Scientist: The target is small ribosomal subunit protein bS6 from Thermus thermophilus: MRRYEVNIVLNPNLDQSQLALEKEIIQRALENYGARVEKVEELGLRRLAYPIAKDPQGYFLWYQVEMPEDRVNDLARELRIRDNVRRVMVVKSQEPFLANA

The starting nanobody, numbered sequentially, is: QVQLVESGGGLVQPGGSLRLSCAASGFASLPGFVYHMGWFRQAPGQGLEAVAAINVLSGTPYYADSVKGRFTISRDNSKNTLYLQMNSLRAEDTAVYYCAAQRIVFSPGPTFEFYWGQGTLVTVSS

In silico complex, binder last:
């Protein structure tokens, strides 16, 4: 078990019910891969440096989880299956700032 | 444009205290978001050393072993300002201290971009 941060960029054009469905599917996937969710931040619409599917924005979600490190790659692959999930980036907490600075 | 401006450095005796500040501006006009902020230092003739960092979303701090218990990182979201409270200073803390920010960007592919301040000199001497 290690602490990870799961960054997700969704289709920016989802209505309230579509967004709720995607969030529920994400939550279920996290649970199925043994992730214990410690914190969630719904960052909302934010600009992209490069458009994705002709959209200049994305809908951003951030999850802090503890989960088995041998399941992380499979979780990320599972999340990417959904058409409305445009990007998934899973990061060990603090590691990229400390390692790449 | 993005700016990180450090202040609060100076000359202090061993055992003394200093508070560094880093004023951040210009990030709101950029895509993505600021993911971490932190302090790095470079002593004369030495490489760059990570001192402390804070996750902007979780608020979780991190400290190098050499400063744990003596230094405290904090952030004022309303003023977009990062602080480093340095207590029980030692001669080996003498360095130029740099504020840094990590911005996360998700297109074309996910990556991190780093931004640096000009540095502020801290000298700990009798």
């Amino acid at each position: 078990m290690r602490r990870y941060e799961v960054n997700i960029v969704l289709n920016p054009n989802l209505d309230q019910s579509q967004l709720a469905l995607e969030k529920e599917i994400i939550q279920r996937a996290l649970e199925n891969y043994g992730a214990r969710v410690e914190k969630v931040e719904e960052l909302g619409l934010r600009r992209l440096a490069y458009p994705i599917a002709k959209d200049p924005q994305g809908y951003f979600l951030w999850y802090q989880v503890e989960m088995p490190e041998d399941r992380v790659n499979d979780l990320a692959r599972e999340l990417r299956i959904r058409d409305n999930v445009r990007r998934v980036m899973v990061v060990k907490s603090q590691e990229p700032f400390l390692a790449n600075a | 444009q993005v700016q990180l401006v450090e202040s609060g450095g100076g000359l202090v005796q061993p055992g003394g205290s200093l508070r560094l500040s880093c004023a951040a501006s210009g990030f709101a006009s950029l895509p993505g978001f600021v993911y971490h902020m932190g302090w790095f230092r470079q002593a004369p003739g030495q490489g760059l050393e990570a001192v402390a960092a804070i996750n902007v979303l979780s608020g979780t701090p991190y400290y190098a072993d050499s400063v744990k218990g003596r230094f405290t990182i904090s952030r004022d979201n309303s003023k977009n300002t990062l602080y480093l409270q340095m207590n029980s200073l030692r001669a080996e803390d003498t360095a130029v201290y740099y504020c840094a920010a990590q911005r996360i960007v998700f297109s074309p592919g996910p990556t991190f971009e780093f931004y640096w301040g000009q540095g502020t000199l801290v000298t700990v001497s009798s």

Colleague: Every structure and binding effect we discuss is computed, not measured.

Scientist: What does the first trial, P31->Q + H36->R + L57->W, do to the binder?

Colleague: Predicted binding is far weaker, so the starting design remains the current lead. Originally, P31 in CDR1 rests against target R47, L48 and A49, H36 against target F97, and L57 in CDR2 against target L43 and W62. The mutant has no reliable placement, and this trial cannot separate the three mutations.

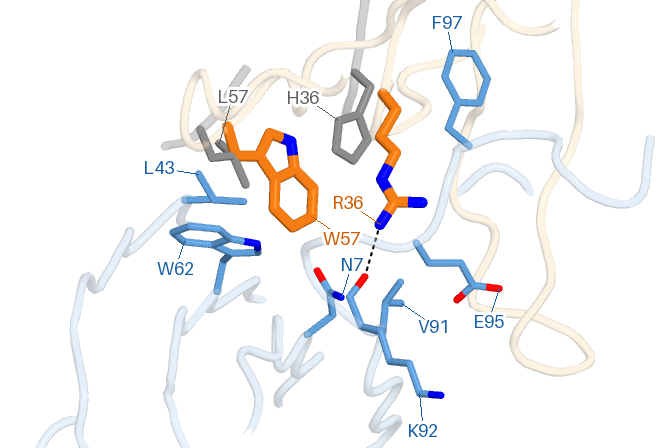
L57->W and H36->R near target L43, W62 and F97, with old side chains gray, new ones orange and target residues blue. The close-ups each come from a single predicted structure, whose polar contacts are dashed; the text counts only contacts that most of the models share.

Scientist: What about H36->Y alone?

Colleague: It is predicted to bind more tightly and becomes the current lead. Tyrosine keeps the contact with target F97 and also reaches target E5 and Q94, hydrogen bonding to E5 and the Q94 backbone. Its longer, hydroxyl-tipped ring seems to suit a spot where aromatic and polar groups meet.

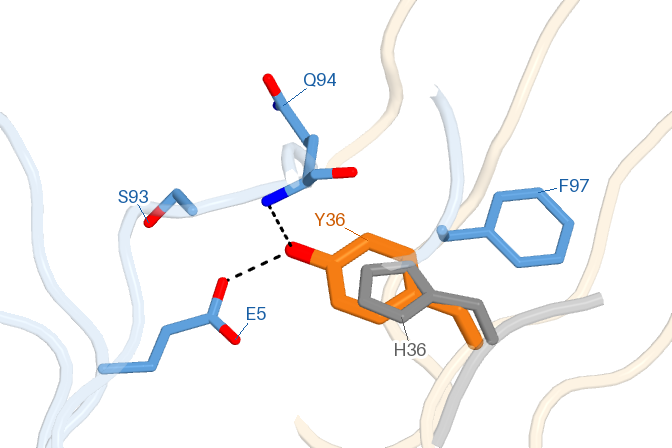
H36->Y beside target E5, Q94 and F97.

Scientist: With Y36 in place, how does F114->W in CDR3 fare?

Colleague: It is probably disfavored by the calculation, so F114 stays. Phenylalanine touches target P96, F97 and N100, whereas tryptophan loses P96. The larger ring may fit less neatly, although binder Q102 picks up contacts with P96.

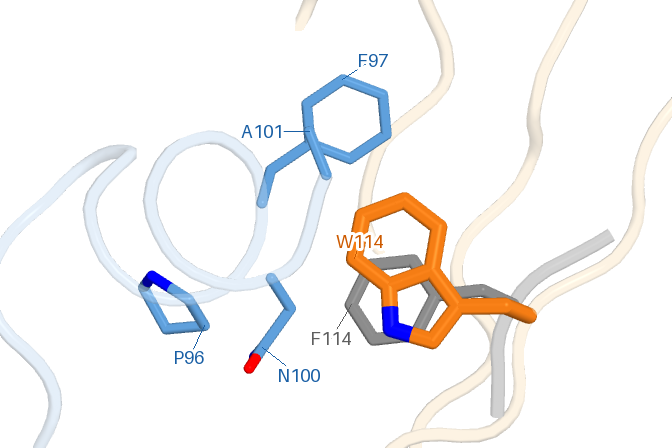
F114->W among target P96, F97, N100 and A101.

Scientist: And Y36->H + F106->I + S107->G?

Colleague: That combination is predicted to bind far more weakly and is dropped. Histidine gives up the hydrogen bonds to target E5 and Q94. In CDR3, isoleucine keeps the packing partners of F106, but the backbone bond to target R87 passes to G107. Glycine loses serine's bonds to the backbone of target A49 and Y50. No single mutation can be blamed.

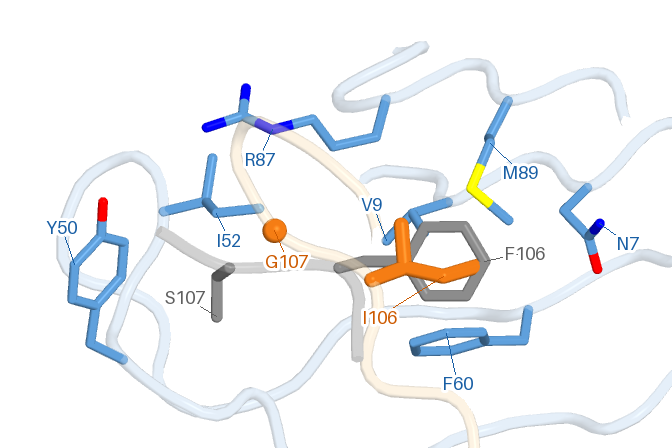
F106->I and S107->G near target V9, Y50, F60 and R87.

Scientist: What happens with S107->L?

Colleague: The calculation strongly disfavors it and finds no dependable binding position. Serine, which stays, sits against target Y50 and I52 while bonding to the nearby backbone. Leucine lacks the hydroxyl and may be too bulky for such a close approach.

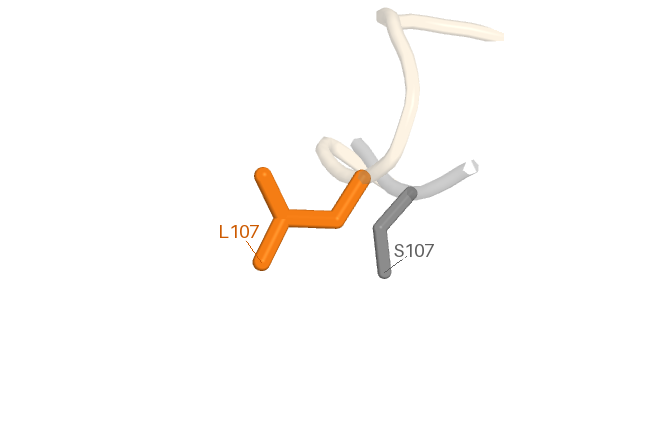
S107->L with the old binder overlaid on the new pose, and no target residue near enough to draw.

Scientist: How about Y36->H + I104->L + S107->G?

Colleague: Predicted binding is stronger, and all three mutations enter the current lead. H36 loses target E5 but still touches target F97 and hydrogen bonds to Q94. Binder position 104 shifts its packing from target M89 to N7, and G107 only grazes the target. Elsewhere, binder L57, T60 and Q102 gain hydrogen bonds to target K39, Q94 and P96, respectively. Since Y36->H and S107->G also appear in the far weaker combination, the residues at 104 and 106 seem to matter.

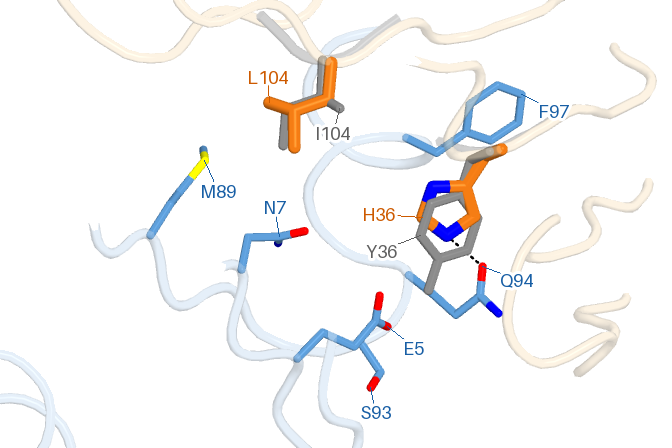
Y36->H and I104->L near target E5, N7, M89, Q94 and F97.

Scientist: What does F106->I do on this background?

Colleague: Predicted binding is about the same, and F106 stays. Isoleucine preserves the hydrophobic contacts with target V9 and F60 and the backbone bond to target A49, trading target R87 for L48. This variant differs from the far weaker Y36->H + F106->I + S107->G design only in having L104, so leucine is clearly preferred to isoleucine at 104 in that setting. Its branch lies farther from the backbone, which might let the loop settle differently.

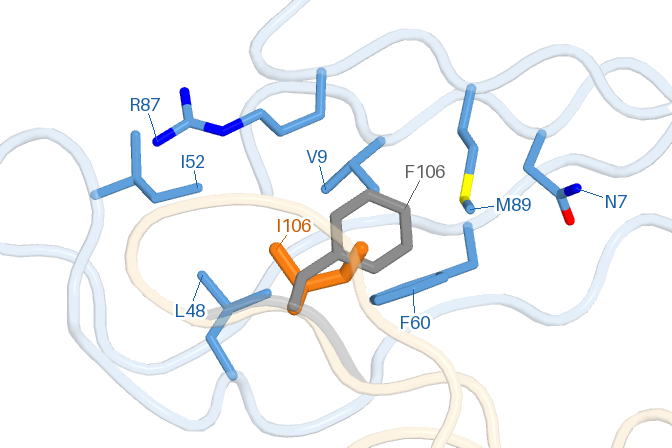
F106->I among target V9, L48, F60 and R87.

Scientist: And V56->T + F106->I + F114->W together?

Colleague: The calculation again sees little difference, so none is kept. Binder position 56 has no lasting target contact with either residue. I106 still lies against target V9 and F60, while W114 retains target F97 but loses N100 and A101. New contacts elsewhere, such as binder L57 with target E41, may compensate.

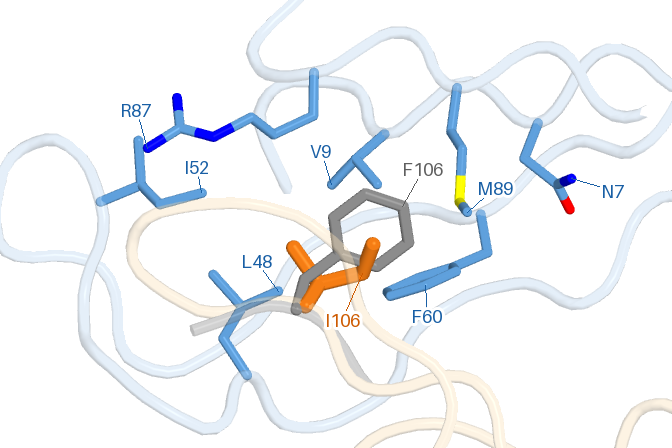
F106->I in the triple mutant, with target V9, L48, F60 and R87.

Scientist: What if the set is V56->T + V105->L + F114->W?

Colleague: This one is predicted to bind more weakly, leaving the current lead unchanged. T56 has no steady partner, L105 only brushes target A49 as valine does, and W114 loses target A101. Binder H36 also lets go of target Q94. The contacts do not single out a cause.

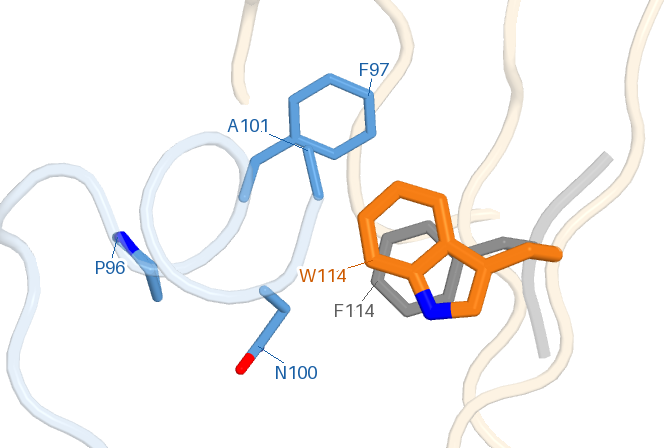
F114->W in this combination, beside target P96, F97, N100 and A101.

Scientist: How does F33->Y in CDR1 fare?

Colleague: It is disfavored by the calculation and set aside. The ring still touches target L43 and F60, and it adds a contact with target R46 and a hydrogen bond to target N7. However, binder H36 and Q102 lose their bonds to target Q94 and P96. A hydroxyl must shed water to enter an interface, and the new bond may not repay that cost.

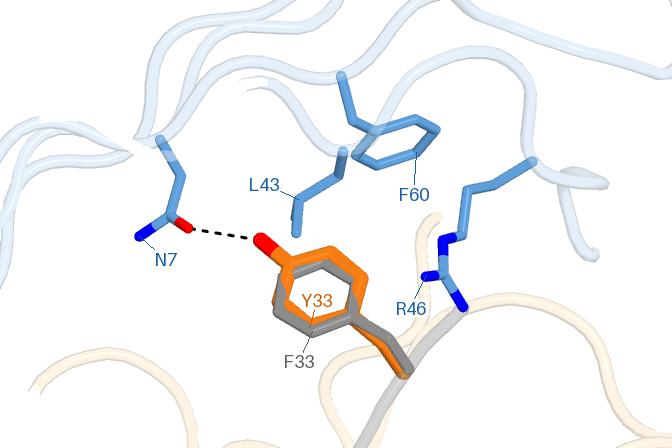
F33->Y among target N7, L43, R46 and F60.

Scientist: What comes of L30->D + Y35->Q + Q102->L?

Colleague: Weaker predicted binding, so these are not carried forward. Binder position 30 hardly reaches the target either way. Q35 keeps tyrosine's hydrogen bonds to target E5 and N7 but loses target W62 and V91. L102 still lies against target P96 and F97, but its side chain cannot hydrogen bond. Binder S29 and G32 also lose their backbone bonds to target R47. Any of these losses could contribute.

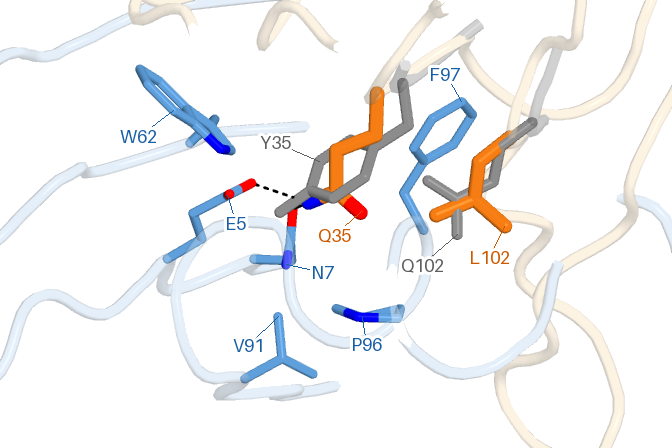
Y35->Q and Q102->L near target E5, N7, W62, P96 and F97.

Scientist: And P108->Y in CDR3?

Colleague: The calculation favors it, making it the current lead. The backbone bond to target R87 persists, while proline's contact with target Y50 disappears. Nearby, binder V105 gains packing against target A49, and F106 against target M89. The tyrosine ring has no evident partner, so the benefit may come from freeing the loop from proline's constraint.

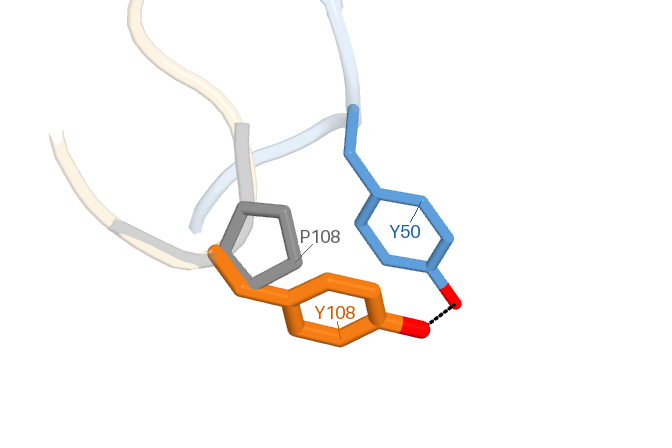
P108->Y beside target Y50.

Scientist: With Y108 present, what does F106->I do?

Colleague: Now it is predicted to bind more weakly, so F106 stays. Phenylalanine in this loop reaches target M89 as well as V9, F60 and R87. Isoleucine exchanges M89 for target L48, and binder Q102 loses target P96. The ring's longer reach may matter more here than in the P108 loop, where the same mutation is neutral.

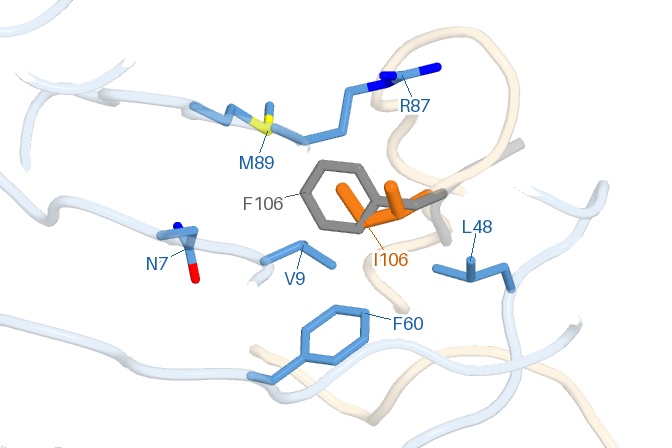
F106->I on the Y108 background, with target V9, L48, F60, R87 and M89.

Scientist: What about P31->Q by itself?

Colleague: Predicted binding is far weaker, with no trustworthy pose, and proline is retained. P31 nestles against target R47, L48 and A49, and its rigid ring plausibly positions binder S29 and G32 for their backbone bonds to R47. This mutation could account for the first trial's result, though that does not clear its companions.

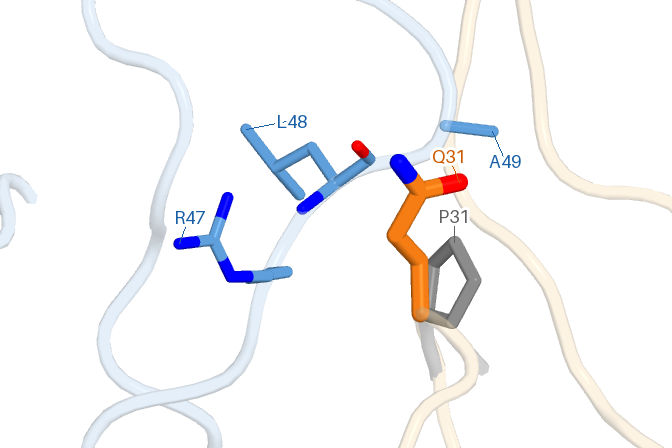
P31->Q beside target R47, L48 and A49.

Scientist: How does P31->E + F106->L + Y108->V turn out?

Colleague: It is heavily disfavored by the calculation and discarded. The binder cannot be placed with confidence, so there are no new contacts to interpret. Losing P31 is a reasonable suspect, but the F106 packing and the Y108 backbone bond to target R87 could also be disturbed.

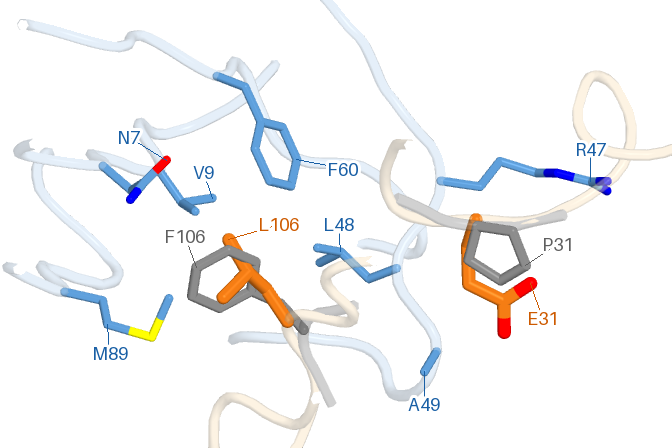
F106->L and P31->E near target V9, R47, L48, A49 and F60.

Scientist: And F33->Y on the Y108 background?

Colleague: Once more, predicted binding is weaker, and F33 stays. Tyrosine again bonds to target N7 and touches target L43 and F60, while binder Q102 loses its hold on target P96. Both backgrounds suggest that this hydrophobic patch prefers a plain ring.

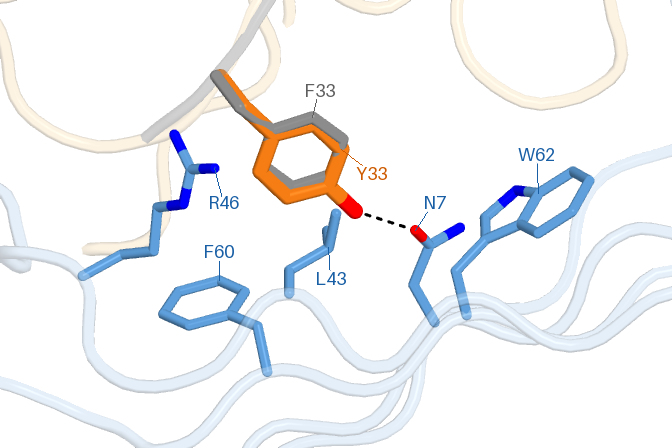
F33->Y with target N7, L43, R46, F60 and W62.

Scientist: What is the effect of F106->Y?

Colleague: The variant is predicted to bind more weakly and is not kept. Tyrosine adds a backbone bond to target Y50 but loses target M89, and binder Y108 loses its bond to target R87. Accommodating the hydroxyl may displace the loop.

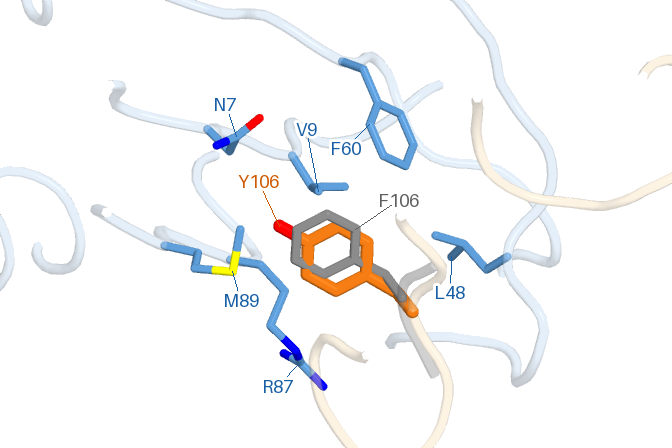
F106->Y among target V9, F60, R87 and M89.

Scientist: How about A100->S in the binder's CDR3?

Colleague: The calculation disfavors it, so alanine stays. Both residues touch target F97, and the direct contacts do not explain the difference. A methyl group may simply suit that aromatic surface better than a hydroxyl does.

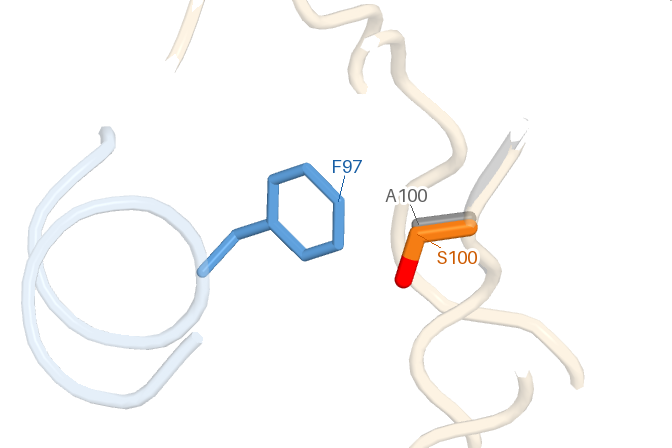
A100->S beside target F97.

Scientist: Which design is best overall, and what does this target want from a binder?

Colleague: The best carries I104->L + S107->G + P108->Y, with position 36 back at histidine. It is predicted to bind far more tightly than the start, with a confidently modelled interface.

Its sequence is: QVQLVESGGGLVQPGGSLRLSCAASGFASLPGFVYHMGWFRQAPGQGLEAVAAINVLSGTPYYADSVKGRFTISRDNSKNTLYLQMNSLRAEDTAVYYCAAQRLVFGYGPTFEFYWGQGTLVTVSS

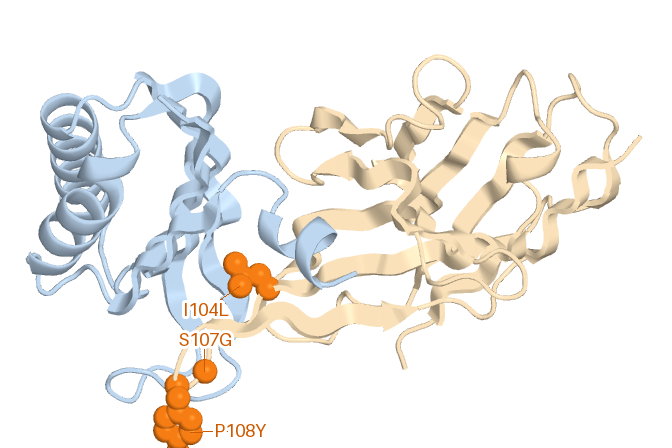
The whole final complex, with the target pale blue, the binder pale orange and side chains that differ from the start as orange spheres.

Colleague: In the binder's CDR1, the predictions favor proline at 31 against target R47 to A49, phenylalanine at 33 on target L43 and F60, and tyrosine at 35 bonding to target E5, N7 and W62. In CDR2, N55 bonds to target E5, and L57 covers target L43 and W62.

Target F97 is surrounded by binder H36, F40, A53, A100, Q102 and F114, largely rings and small nonpolar side chains. Tyrosine at 36 is favored on the starting background but is untested with the final CDR3.

In that loop, the predictions favor leucine at 104 by target M89 and phenylalanine at 106 across target V9, F60, R87 and M89. They go with a small residue at 107 and tyrosine rather than proline at 108. The predictions argue against replacing P31, putting leucine at 107, or adding hydroxyls at binder positions 33, 100 and 106, even where an extra hydrogen bond appears.